Side-chain changes in a minibinder against a Bacillota transcriptional repressor

A tyrosine on a short loop between a helix and a strand was the landmark of this site on the target, a transcriptional repressor from Bacillota. The starting design, a 70-residue minibinder, gathered side chains around that ring. All structures and shifts in binding described here came from computation, and none from experiment.

Target sequence: MENLDNKVLFAKKGIKNTKQRNMTYNILMQENLPVTAELIFLKLKEADEKISLSTVYRILEVFISKGLVIKRNLSEDNMAVFEINNMEHKHHLICYCCKKMQVIKGCPLGAYEKILQEQTDYDISGHRLEIYGYCPDCKEKK

Starting binder sequence: QLMRIRIERFMSRKGRKTQLTIIIDLEEDGTFTATPIFDKRDKRFIRKYREMGPAPGLEFARTVIAFALQ

This is the structural model for those sequences.
């Protein structure tokens, strides 16, 4: 487990800087894909942290309320996954069948976002794009 | 349904935060729907969005579908 200290980030967001919150945030930073609270819990246990799953959920709730983390319910299974609220343009492809996720590059959103900002006078601070379909493996099994 | 595309946008105005979500459902015959989901608390944004008319949203949906199919 990396021992990165997020003191400055947490202070800017009004989050008390505790060991468990730092470790949880660092796990989220190290994962490249959205993860379940159970995976976070297991990684914390691997690092000998004495923490309950309920405490992991409470930490995630603080992060969500302060805009550091985004919660997703994957549609058909209503499975909750969590990821860093990164203002970068990261886009996900999700298989309906196996629920595998992958990050895809490229962004089709820019021109429309410009129109939205011009016509509504709102600033866009971030977006997420999820594409649900069938992965090649699941398409072949049809 | 061949594909569903979900786009969330995080927005703000004068320090107030809101969100626009667009659900695009593509059918196997090539037809699609594009459905905006608003934060109902921000009636100003909803009014402004609707004043734009349907054309920008439809062109956007076609662009995103083309991106997703490549």
């Amino acid at each position: 487990m990396e021992n990165l200290d997020n003191k400055v980030l947490f202070a800017k967001k009004g989050i008390k800087n505790t060991k468990q919150r730092n470790m949880t945030y660092n796990i989220l930073m190290q994962e490249n894909l959205p993860v379940t609270a159970e995976l976070i819990f297991l990684k914390l246990k691997e690092a000998d942290e004495k923490i309950s799953l309920s405490t992991v959920y409470r930490i995630l709730e603080v992060f969500i309320s302060k805009g550091l983390v985004i919660k997703r319910n994957l549609s058909e299974d209503n499975m909750a996954v969590f990821e860093i609220n990164n203002m970068e343009h990261k886009h996900h492809l999700i298989c309906y069948c196996c629920k595998k996720m992958q990050v895809i590059k490229g962004c089709p959103l820019g021109a429309y976002e410009k129109i939205l900002q011009e016509q509504t006078d709102y600033d866009i601070s971030g977006h997420r794009l999820e594409i649900y379909g069938y992965c090649p493996d699941c398409k072949e099994k049809k | 349904q061949l594909m569903r595309i979900r786009i969330e946008r995080f927005m703000s105005r004068k320090g107030r935060k809101t969100q626009l979500t667009i659900i695009i459902d593509l059918e196997e015959d090539g037809t699609f729907t594009a459905t905006p989901i608003f934060d109902k608390r921000d009636k100003r944004f909803i009014r402004k969005y609707r004043e734009m008319g349907p054309a920008p949203g439809l062109e956007f949906a076609r662009t995103v579908i083309a991106f997703a199919l490549q």

The landmark was target Tyr122. The binder's first strand paired backbone to backbone with the target from Asp123 to Tyr132, while its helices covered a largely nonpolar surface including target Pro108, Tyr112, Leu116 and Ile131. Each candidate was built on the baseline, the best design up to that point. Every change was in the binder, and every residue numbered above 70 belonged to the target.

Candidate 1. With R4E, E8P and A68L, predicted binding went down sharply. No reliable bound arrangement emerged. Binder Arg4 and Glu8 had made backbone hydrogen bonds to target Tyr132 and Arg128, and Ala68 had rested against target Ile131. Proline has no amide hydrogen to donate, so E8P plausibly broke the strand pairing, although the charge reversal and the bulkier leucine could also have contributed. The starting design remained the baseline.

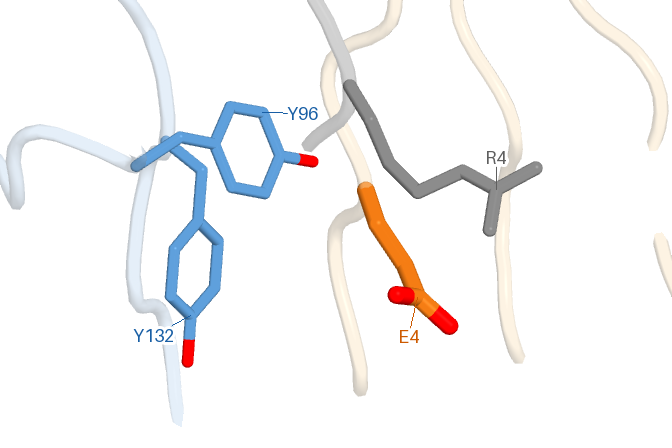
R4E is shown with the old side chain in gray, the new one in orange, and target Tyr96 and Tyr132 in blue. Here and below, any dashes link polar atoms that lie close in one sampled model; the discussion ignores those that don't recur across predictions.

Candidate 2. Q1E, D42Q and V64W were tried, and modelled binding dropped steeply. The binder could not be placed with confidence. Its Gln1 and Asp42 had hydrogen-bonded to target Tyr96 and Tyr122, and Val64, in the second helix, had touched target Pro108. Tryptophan may have been too large for a space occupied by valine, but its effect was not separated from the others. The changes were discarded.

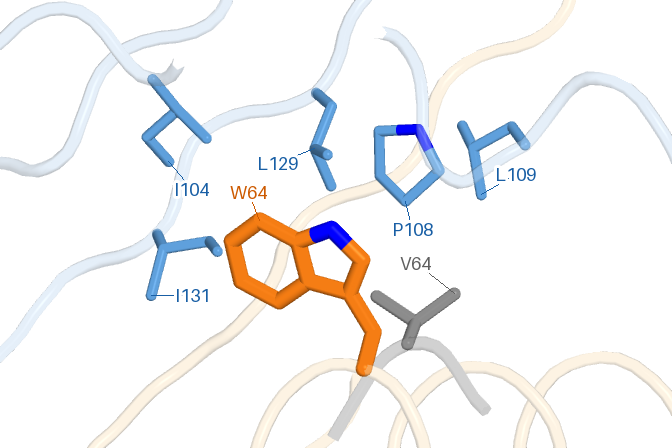
V64W is shown with target Ile104, Pro108, Leu109, Leu129 and Ile131.

Candidate 3. Together, L2Q, R6K and K48M kept predicted affinity about unchanged. Binder Lys6 preserved the backbone bond to target Glu130 without arginine's close approach to the similarly charged Arg72, but also gave up packing against Glu130. Met48 leaned on target Thr120 as lysine had, and position 2 stayed peripheral. Any relief of repulsion was apparently small or offset, and the baseline stood.

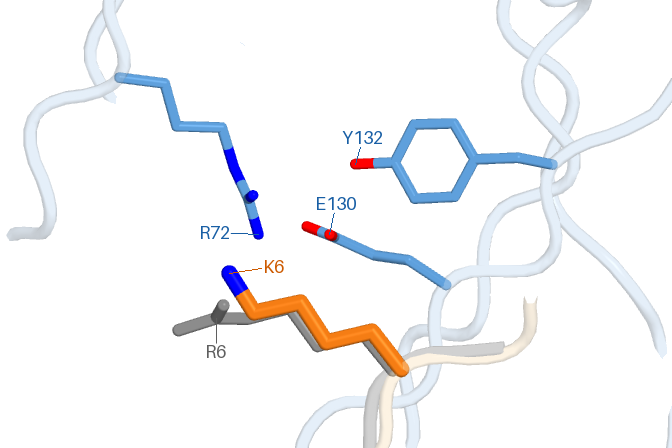
R6K is shown with target Arg72, Glu130 and Tyr132.

Candidate 4. The model suggested that Q1N, L58Q and E59A left affinity about where it was. The shorter Asn1 only grazed target Tyr96, losing glutamine's hydrogen bond, which therefore seemed dispensable. Binder positions 58 and 59, in the second helix, had no lasting contact with the target before or after. None of these changes was kept.

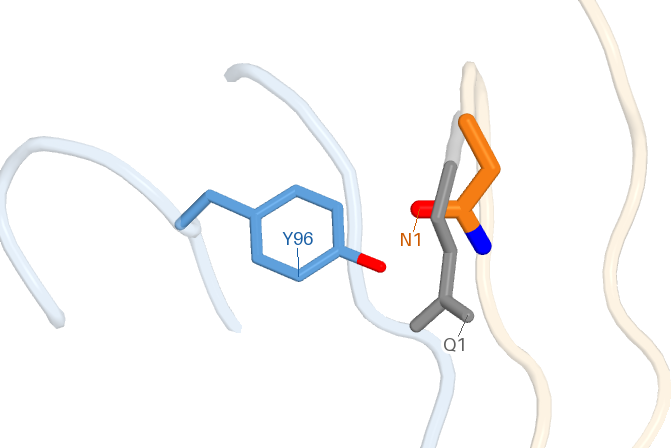
Q1N is shown beside target Tyr96.

Candidate 5. With M3Q, R13Q and D42Q, computed binding went down. Binder Met3 had lain against target Ile131, whereas Gln3 met Tyr96 and Tyr134 and made a backbone bond to Tyr132. Gln13 still touched target Tyr122 but lacked the charge for arginine's salt bridge to Asp121. Gln42 kept a hydrogen bond to Tyr122 without packing against it. Any of these losses might have outweighed the new contacts, and the baseline stayed.

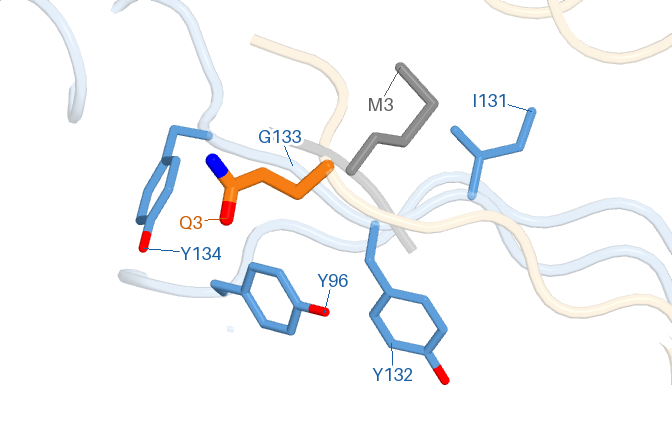
M3Q is shown with target Tyr96, Ile131, Tyr132 and Tyr134.

Candidate 6. S12K was tried alone, and binding held steady in the model. Binder position 12, near the end of the first strand, bonded to target Asp123 through its backbone with either serine or lysine. A backbone interaction can survive a very different side chain, which probably explained the tolerance. The baseline retained serine.

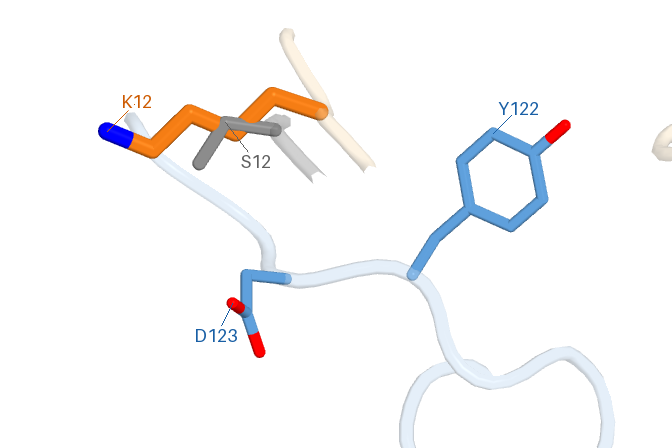
S12K is shown with target Tyr122 and Asp123.

Candidate 7. The combination of L2M, S12K and F60L raised predicted affinity. In the binder's second helix, Leu60 stayed against target Tyr112 but lost phenylalanine's contact with Leu109. Elsewhere, binder Ile22 reached Tyr112, Phe45 reached Leu116 and Pro56 reached Ile115, while Arg9 left Leu116. Met2 remained at the fringe and Lys12 kept its backbone bond. The nonpolar surfaces may have settled together more closely, though no single change could take the credit. This design became the baseline.

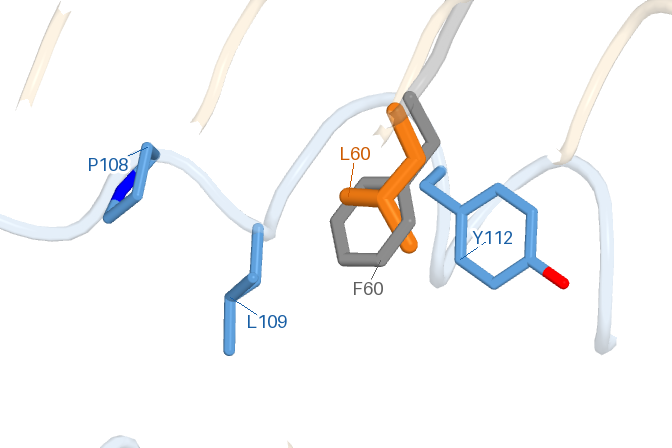
F60L is shown with target Pro108, Leu109 and Tyr112.

Candidate 8. According to the model, E8Y, M11K and K12H left affinity much as before. Binder Tyr8 exchanged glutamate's salt bridge with target Arg128 for a hydrogen bond to Ser75 and packing against Glu130. Lys11 retained target Tyr122 but lost methionine's contacts with Leu116 and Ile124, while His12 added a hydrogen bond to Ser125. Gains and losses along the strand may have cancelled, and the changes were not adopted.

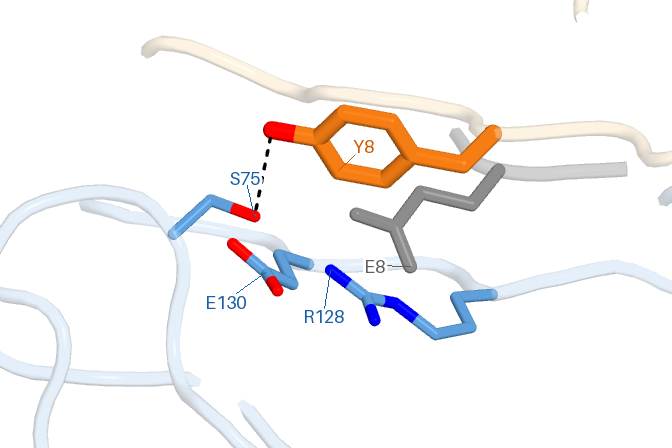
E8Y is shown with target Ser75, Arg128 and Glu130.

Candidate 9. With F45L, predicted binding stayed put. In the binder's first helix, the smaller Leu45 still touched target Thr120 and Tyr122 but lost Leu116 and a backbone hydrogen bond to Tyr122. Binder Arg9 and Leu20 picked up contact with Leu116, perhaps compensating. An aromatic ring did not appear essential here, but Phe45 stayed in the baseline.

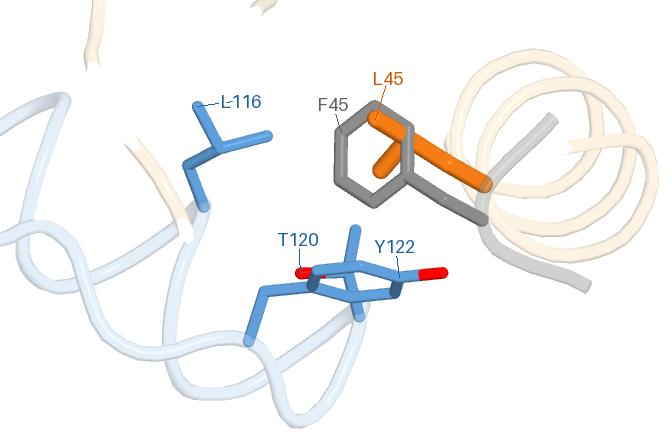
F45L is shown with target Leu116, Thr120 and Tyr122.

Candidate 10. Q1F, R4F and T63V were tried, and modelled binding fell a long way. Binder Gln1 and Arg4 had both hydrogen-bonded to target Tyr96, and neither phenylalanine did. Phe1 lay against Tyr134, Phe4 stayed paired with Tyr132, and Val63 closed on target Pro108. Added nonpolar contact was evidently no guarantee of improvement, but the contacts did not clearly explain so large a fall. The baseline was unchanged.

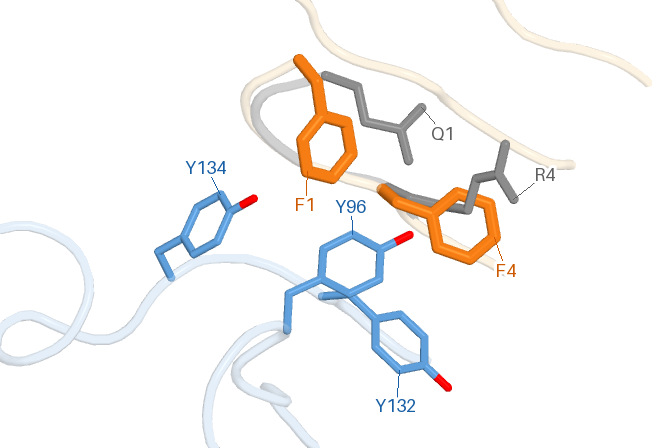
R4F and Q1F are shown with target Tyr96, Tyr132 and Tyr134, the old binder overlaid on the new pose.

Candidate 11. The reversal L60F kept expected affinity about the same. Binder Phe60 regained target Leu109 alongside Tyr112, while Ile22 lost Tyr112 and Phe45 lost Leu116. Because restoring the ring had no clear cost, leucine alone was unlikely to explain the gain in candidate 7, which may have been a sum of small effects. The baseline kept Leu60.

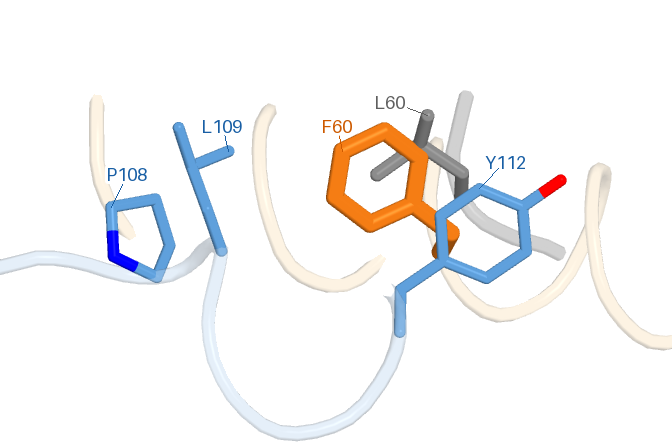
L60F is shown with target Pro108, Leu109 and Tyr112.

Candidate 12. The model suggested that I5W, F45K and A68M left affinity far lower than before. It produced no trustworthy complex. Binder Ile5 and Ala68 had both touched target Ile131, so enlarging them together may have crowded that spot. Lys45 also put a charge where phenylalanine had covered target Leu116 and Tyr122. These possible causes could not be told apart, and the candidate was set aside.

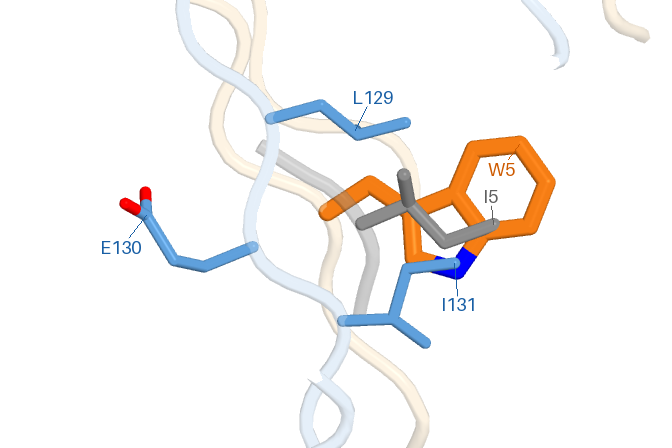
I5W is shown with target Leu129, Glu130 and Ile131.

Candidate 13. With R4H, K48L and P56V, computed binding hardly moved. Binder His4 kept the pairing and packing with target Tyr132 but lost the backbone bond to Tyr96, suggesting that neither that bond nor arginine was required. Leu48 added target Tyr122 to its contact with Thr120, and Val56 held Tyr112 but lost Ile115. These exchanges were not carried forward.

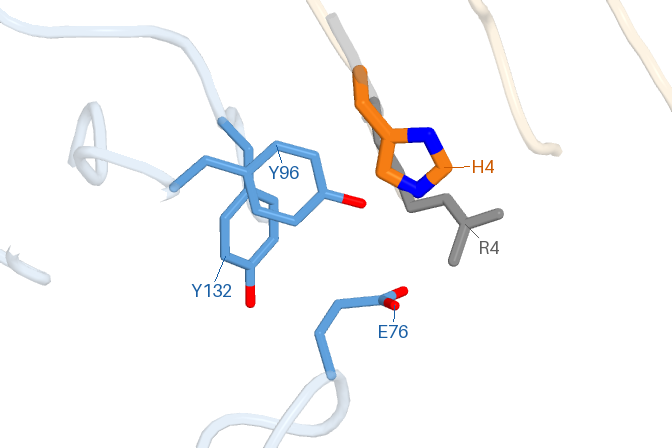
R4H is shown with target Glu76, Tyr96 and Tyr132.

Candidate 14. Q1M, I5M and F10L were tried, and binding dropped in the model. Binder Leu10 preserved the backbone bonds to target Ser125 and Gly126 but no longer lay across His127 and Arg128. Met1 touched target Tyr96 without a hydrogen bond, and Met5 still met Ile131. Replacing a branched, strand-favoring isoleucine with flexible methionine may have carried a cost, though no change was isolated. The baseline held.

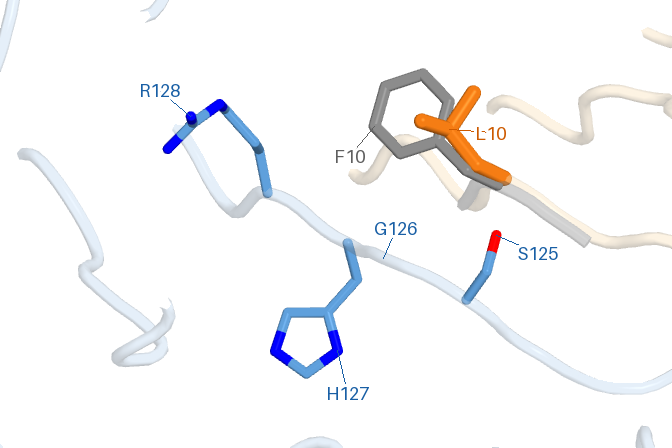
F10L is shown with target Ser125, Gly126, His127 and Arg128.

Candidate 15. Together, E8N, F10V and D42N kept predicted affinity roughly unchanged. Binder Asn8 lost the salt bridge and packing with target Arg128, Val10 lost the ring's packing, and Asn42 kept only a hydrogen bond to Tyr122. The backbone bonds at positions 8 and 10 survived, perhaps helped by valine's preference for strands. Loss of the ring alone thus seemed a poor explanation for candidate 14. The baseline was retained.

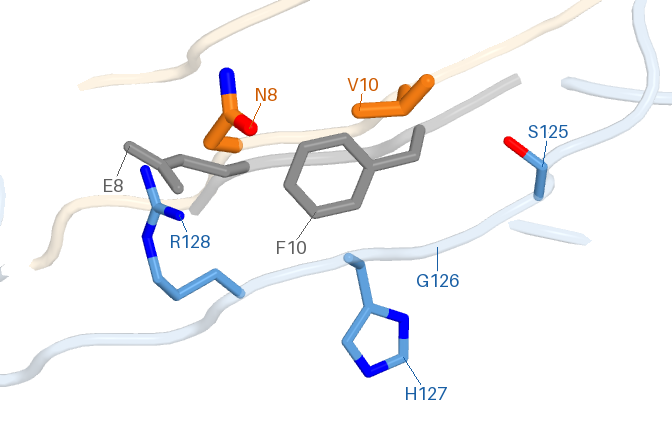
F10V and E8N are shown with target Ser125, Gly126, His127 and Arg128.

Candidate 16. The model suggested that R9I left affinity far higher than before. Binder Arg9, in the first strand, had lain against target Tyr112 and Glu113, although its original salt bridge to Glu113 was already absent from the baseline. Ile9 instead packed against Tyr112, Leu116 and Ile124, and binder Leu20 also reached Leu116. A branched nonpolar side chain probably suited this greasy seam between the target's helix and strand better than a long charged one. The gain came even though binder Tyr49 lost its hydrogen bond to Tyr112, and the change was kept.

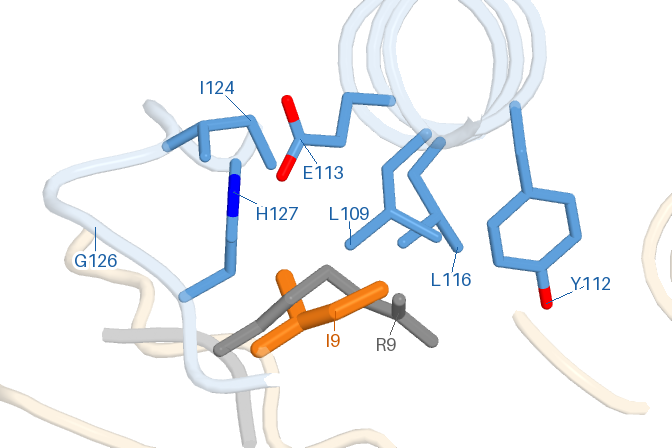
R9I is shown with target Tyr112, Glu113, Leu116, Ile124 and their neighbors.

Candidate 16 was the best design overall. It carried L2M, R9I, S12K and F60L, and was predicted to bind far better than the starting design, with a confidently modelled interface.

Final binder sequence: QMMRIRIEIFMKRKGRKTQLTIIIDLEEDGTFTATPIFDKRDKRFIRKYREMGPAPGLELARTVIAFALQ

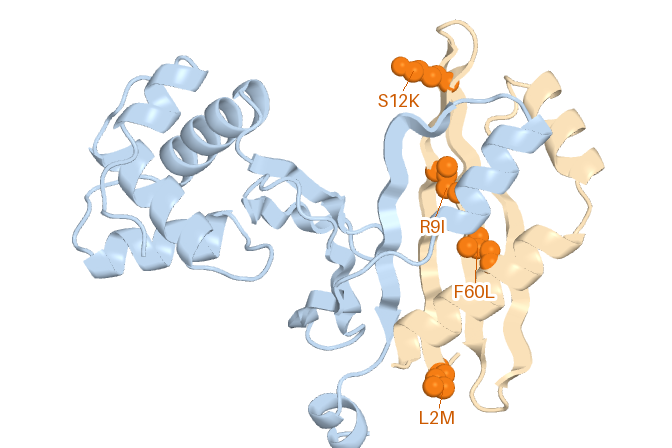
The final complex is shown with the target in pale blue, the binder in pale orange, and side chains that differ from the start as orange spheres.

The predictions favored a binder with a continuous pairing strand, its positions 4, 6, 8, 10 and 12 making backbone bonds along target Asp123 to Tyr132. Each of these accepted another side chain in at least one candidate. Between them, nonpolar residues carried the packing in the final design: binder Met3 and Ile5 against target Ile131, Ile7 against Leu109, and Ile9 and Met11 against Leu116 and Ile124. Isoleucine at position 9 had the clearest support, because it produced a large predicted gain on its own.

Around that strand, the favored design held target Tyr122 with binder Arg13, Asp42 and Phe45, with Arg13 also forming a salt bridge to Asp121. Leucine or phenylalanine served at positions 45 and 60, while Val64, Phe67 and Ala68 covered the patch around target Pro108 and Ile131. The warnings were less certain, since each came from combined changes. The predictions disfavored candidates with proline in the pairing strand, extra bulk at positions 5, 64 or 68, a charge at 45, phenylalanines at both 1 and 4, or glutamines at 3, 13 and 42 together.